Nanobody design against an actinomycete winged helix-turn-helix protein

The target is a winged helix-turn-helix domain-containing protein from Actinomycetes, possibly a single domain of a longer chain. Its site spans helices, strands and loops, and mixes acidic and hydrophobic side chains.

Target sequence: MPPAPFRAQRSPSDRPCQSKHAPANIHLQVLEAGVDEDIPTGDELVALLATLASPHRMRVVAALAGGRNYVSQLARDLGISRALLQVHLKKLEASGLVVSSLEVSEDGKAMNYYELVPFSVRLTPETIERASATLTP

Starting nanobody (VHH): QVQLVESGGGLVQPGGRLRLSCAASGFTSPPQVMQWYRQSPGTERELVAAIFLESGKTDYGDSVKGRFTISRDNAKTTVYLEMNSLKPEDTATYYCSALKFGTAYWGRGTQVTVSS

The two are predicted to dock like this:
């Protein structure tokens, strides 16, 4: 969670003995040893879930899933005011789930585009248990 | 502990060049996006450039398009910002940022000053 307007925001593969039948490829051994490069840490999962715990922000993410869009069209698509959309876009941007860019259209109009940062998380009691091992106090 | 360390800032004349580096360490798996932001006193911070680490896709702030280039090394642990045709308006603290699963990580920043 970033603090102020430009807000910032923060190990290892812990694997037991490898299987005797693990493939010779080092890349394959790491994957078979249960290294999951796409699993968030516990703290990252908490932050992701907190940011997405809003019907408005979920709808913004869903609307951007098909591609980037500019703010005025996105507000029309979602049926909300631009002001309300901007509040949620700033929260999504501060949390790192969207990126913005400013483009000038052929008729000279400034267009503020937003695009999703891709993510994929499988949420089950088992993945929560694994993520919880890396929660900070 | 995740750490982002910027380097390469300094004082340069208008029209000059600089190359910033951001070294990332401590990630258990790679972030999805790395970015450069900048901020001058009395202004809001501004996105300068972003790179999606897996695809190599880049985005730029309108004020720097055509002058700045973001890139990554092969190991995807360091990103660079090549800054050409520098203007006094580019004077700012430049911050590296990494985005992973909806968490943004930030470096401490490096100062760039463009002055005649």

Nothing here has been tested at the bench, so all structures and effects on binding are a model's predictions. Each candidate is built on, and compared with, the best design so far, called the incumbent. Numbering is sequential along each chain, with no antibody scheme, and all mutations are in the binder.

1. F101Y with Y105L, both in CDR3, is computed to be unfavorable. In the starting design, binder Phe101 rests against target Asp38, Pro40, Phe119 and Val121, while binder Tyr105 hydrogen-bonds to target Glu44. Leucine cannot make that bond, and tyrosine brings a hydroxyl to a largely hydrophobic patch. Either could matter, but the candidate has no reliable pose to inspect.

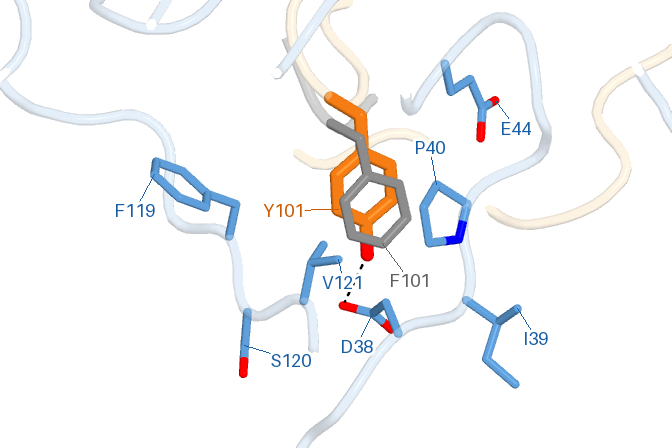
F101Y near target Asp38, Pro40, Phe119 and Val121, with the old side chain gray, the new one orange and target residues blue. Throughout, dashed lines are the polar contacts of just the one model drawn; some don't hold up in repeat predictions, and the text doesn't count them.

2. The CDR3 combination F101A, G102Y and Y105M is also computed to be unfavorable. It removes the ring at 101 and the hydroxyl at 105, and adds bulk where binder Gly102 grazes target Ala47, Ser95 and Leu97. The model cannot place this binder with confidence, so the cause stays open.

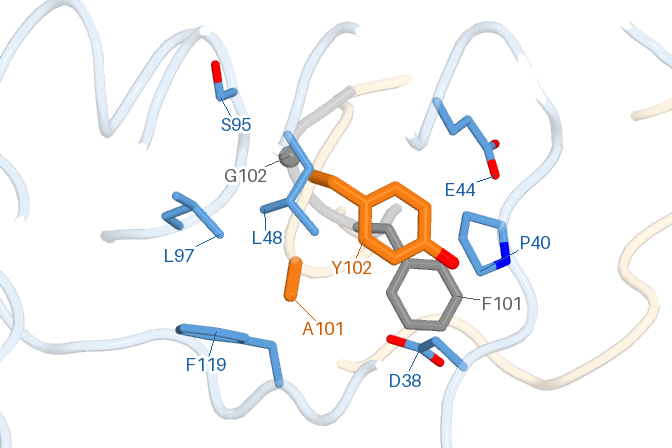
F101A and G102Y near target Pro40, Ser95, Leu97 and Phe119.

3. K100R and T103V in CDR3 are together computed to be strongly favorable, and become part of the incumbent. Binder Arg100 keeps the lysine's salt bridge to target Glu44. Binder Val103 keeps the backbone hydrogen bond to target Ser95 and now packs against Glu44, plausibly helped by a methyl replacing threonine's hydroxyl. In CDR1, binder Ser29 gains a hydrogen bond to target Asp38. Neither mutation can be credited alone.

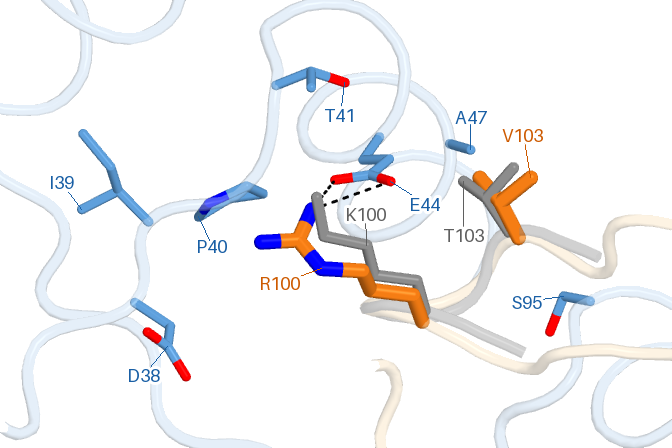
K100R and T103V near target Asp38, Glu44 and Ser95.

4. For G102S with V103Y, the computed effect is unfavorable. Binder Ser102 hydrogen-bonds to target Thr51, and binder Tyr103 lies against target Asp43, Glu44 and Ala47. However, the pose moves, breaking the backbone bond to target Ser95 and binder Ser29's bond to target Asp38. The new contacts apparently do not compensate.

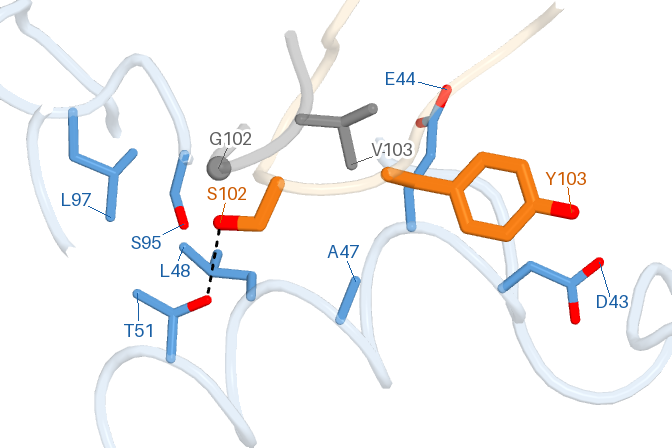
G102S and V103Y near target Asp43, Glu44, Ala47, Thr51 and Ser95.

5. Pairing F52I in CDR2 with V103S is computed to be strongly unfavorable. Binder Phe52 spans target Val99, Glu115 and Pro118, whereas isoleucine only brushes Pro118. Serine at 103 gives up both the packing against target Glu44 and the bond to Ser95. Both smaller side chains seem to leave the interface underfilled.

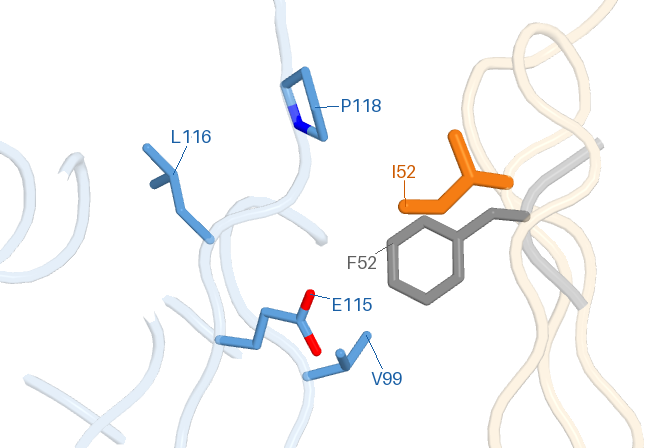
F52I near target Val99, Glu115 and Pro118.

6. Q32M and V33L in CDR1 are computed to be roughly neutral, so the incumbent stays. Binder Met32 keeps contact with target Val117 and trades Pro118 for Gly96, while binder Leu33 loses valine's hold on Val117. In the shifted pose, gains such as a hydrogen bond from binder Thr28 to the target Ile39 backbone may offset the losses.

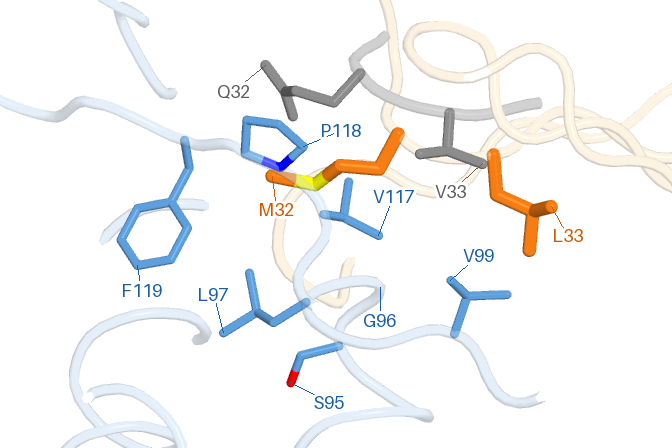
Q32M and V33L near target Gly96, Val117 and Pro118.

7. With F52P and G102A, the computed change is strongly unfavorable. No dependable pose emerges. Proline removes the aromatic surface at binder position 52 and constrains CDR2, while even a methyl at 102 might crowd the approach to target Ser95.

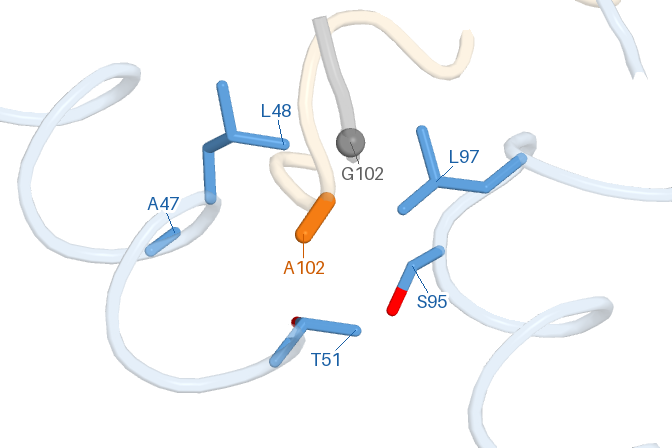
G102A near target Ala47, Ser95 and Leu97.

8. F52L, R100F and G102M are computed to be strongly unfavorable as a set. The placement is again uncertain. Phenylalanine cannot replace binder Arg100's salt bridge to target Glu44, but the lost ring at 52 or the bulk at 102 could equally be responsible.

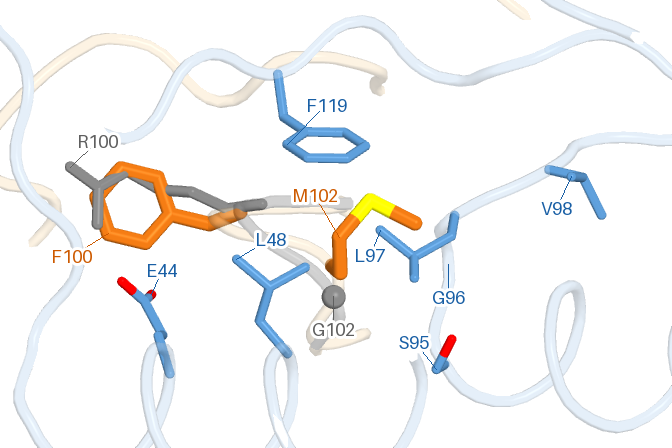
R100F and G102M, laid onto the earlier design's pose, near target Glu44, Ser95 and Leu97.

9. S29R in CDR1 with D59N in CDR2 is computed to be favorable, and this candidate becomes the incumbent. The pose adjusts, and binder Arg29 trades serine's bond to target Asp38 for bonds to the backbone of Asp36 and Glu37, still packing against Asp38. Binder Asn59 only skims target Val99 and Glu115. Both mutations make the binder less negative or more positive, which may suit this acidic surface.

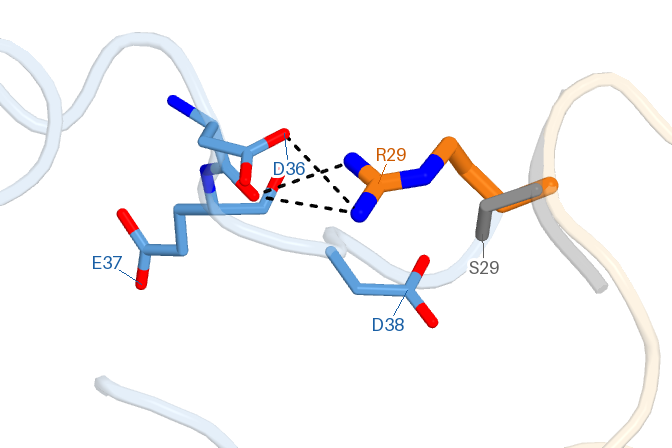
S29R near target Asp36, Glu37 and Asp38.

10. F52Y with R100N is computed to be strongly unfavorable. In the incumbent, binder Arg100 forms salt bridges with target Asp38 and Glu44 and bonds to the Ile39 backbone. The shorter, neutral asparagine reaches only Glu44. As the pose shifts, binder Tyr52 keeps target Val99 but exchanges Glu115 and Pro118 for Val117. Losing the arginine network is a plausible cause, though not an isolated one.

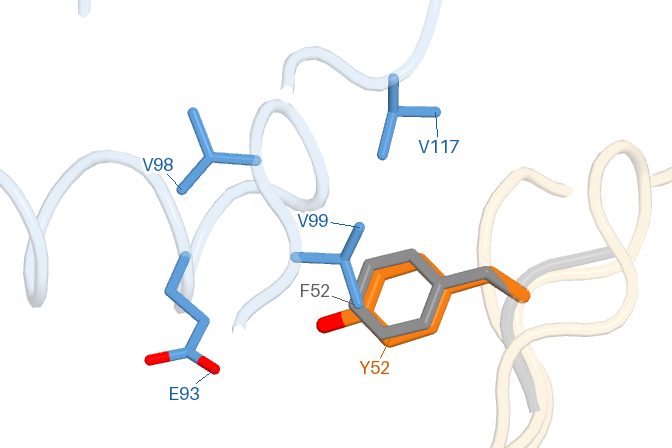
F52Y near target Val99 and Val117, with the old binder laid onto the new pose.

11. The computed result for F52I with F101W is strongly unfavorable. The model finds no convincing pose. Isoleucine again removes the CDR2 ring, and tryptophan may fit poorly where binder Phe101 sits among target Asp38, Pro40, Phe119 and Val121.

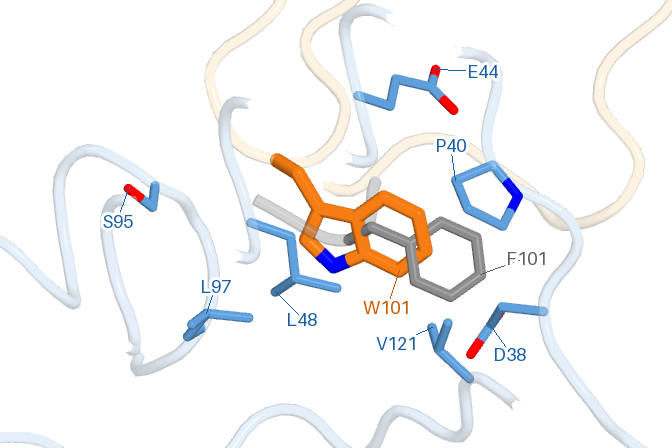
F101W near target Asp38, Pro40, Leu48 and Val121.

12. V103I and Y105R together are computed to be strongly unfavorable. Binder Arg105 does form a salt bridge with target Glu44, replacing tyrosine's hydrogen bond and packing. But the pose moves, binder Ile103 lacks the backbone bond to target Ser95, and binder Val33 leaves target Val117. Charge pairing evidently does not make up for the altered fit.

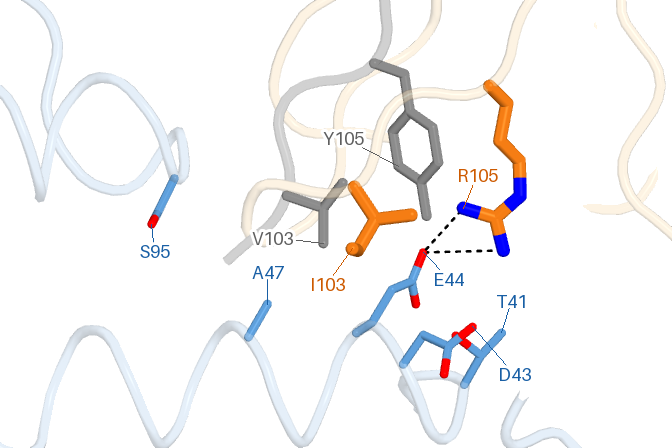
V103I and Y105R near target Asp43, Glu44, Ala47 and Ser95.

13. Q32K, S55G and F101V, one in each CDR, are computed to be favorable and are carried forward. Binder Lys32 keeps contact with target Val117, adding a salt bridge to Asp38 and a hydrogen bond to the Pro118 backbone. Binder Val101 touches less than phenylalanine did, sitting against target Asp38, Leu48 and Phe119. In the shifted pose, binder Gly102 gains backbone bonding to target Ser95, perhaps because its smaller neighbor lets the loop settle closer. Position 55 makes no lasting contact before or after, and the individual contributions are unresolved.

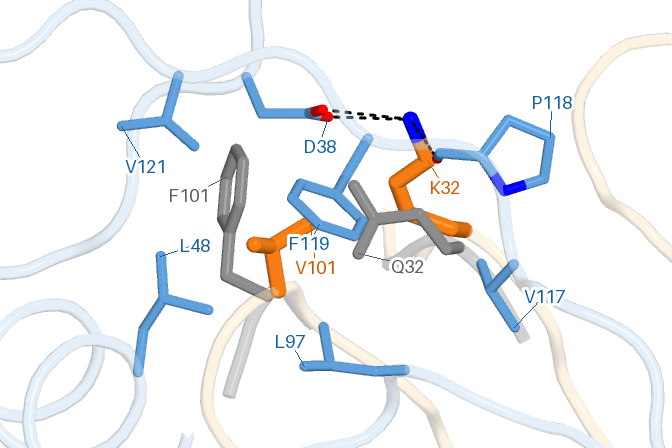
Q32K and F101V near target Asp38, Leu48, Val117, Pro118 and Phe119.

14. In CDR3, L99S, G102H and V103M are computed to be strongly unfavorable. Binder Ser99 retains little of leucine's contact with target Gly96. Binder His102 finds target Leu48, Leu97, Val117 and Phe119, and binder Met103 finds Asp43, Glu44 and Ala47. Both lose their backbone bonds to Ser95, which the added packing seems unable to replace.

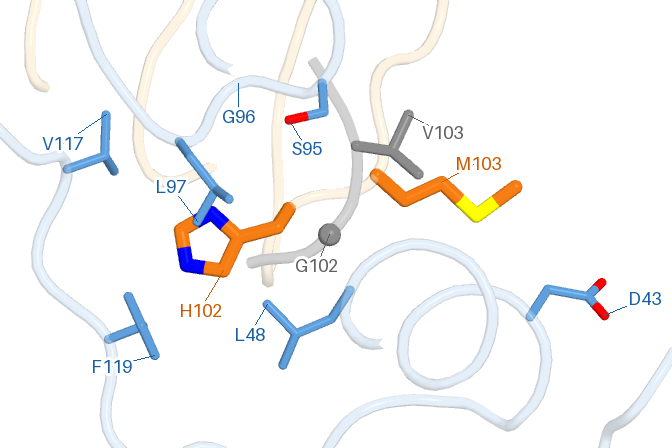
G102H and V103M near target Asp43, Leu48, Ser95, Leu97 and Phe119.

15. Q35L in CDR1, combined with L99I and V103N, is computed to be unfavorable. Binder position 35 stays marginal to target Val99, and binder Ile99 adds target Val117 to its Gly96 contact. Binder Asn103 preserves the bond to target Ser95 but stops packing against Glu44. The shifted pose also pulls binder Lys32 and Val33 off Val117 and brings binder Asp62 near target Glu103, a likely repulsion.

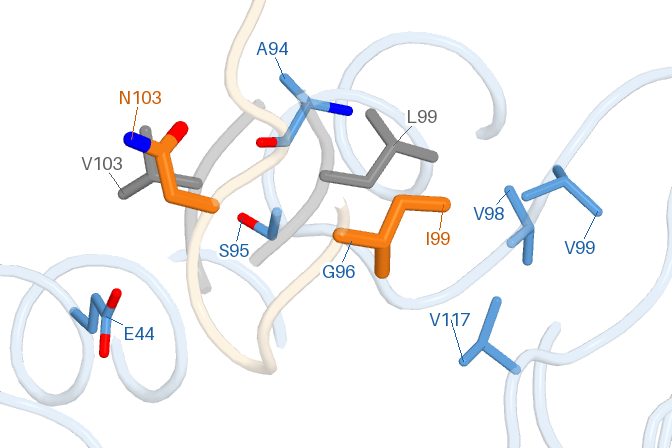
L99I and V103N near target Glu44, Ser95, Gly96 and Val117.

Candidate 13 is the best design overall, carrying S29R, Q32K, S55G, D59N, K100R, F101V and T103V. It is computed to be much more favorable than the start, with a confidently modelled interface.

Final sequence: QVQLVESGGGLVQPGGRLRLSCAASGFTRPPKVMQWYRQSPGTERELVAAIFLEGGKTNYGDSVKGRFTISRDNAKTTVYLEMNSLKPEDTATYYCSALRVGVAYWGRGTQVTVSS

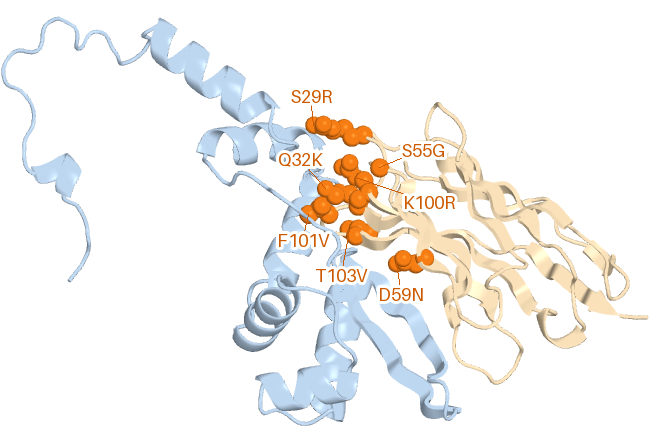
The final complex, with the target pale blue, the binder pale orange and side chains that differ from the start as orange spheres.

The predictions favor a compact CDR3 whose backbone bonds to target Ala94 and Ser95 through binder Gly102, Val103 and Ala104. They also favor long, positive side chains facing acidic residues: binder Lys32 at target Asp38, Arg100 at Glu44 and Lys57 at Glu115, with Arg29 beside the acidic loop. Binder Tyr105 and framework Tyr37 donate hydrogen bonds to target Glu44 and Glu93. Hydrophobic contact comes from binder Val33 and Phe52 around target Val99, Leu99 at Gly96, and Val101 at Leu48 and Phe119.

The changes to avoid are any side chain at binder position 102, a larger or polar residue at 103, a larger ring at 101, loss of charge at 100, and replacement of Phe52 or Tyr105. Each appears only alongside other mutations, so these are patterns in the predictions rather than isolated effects.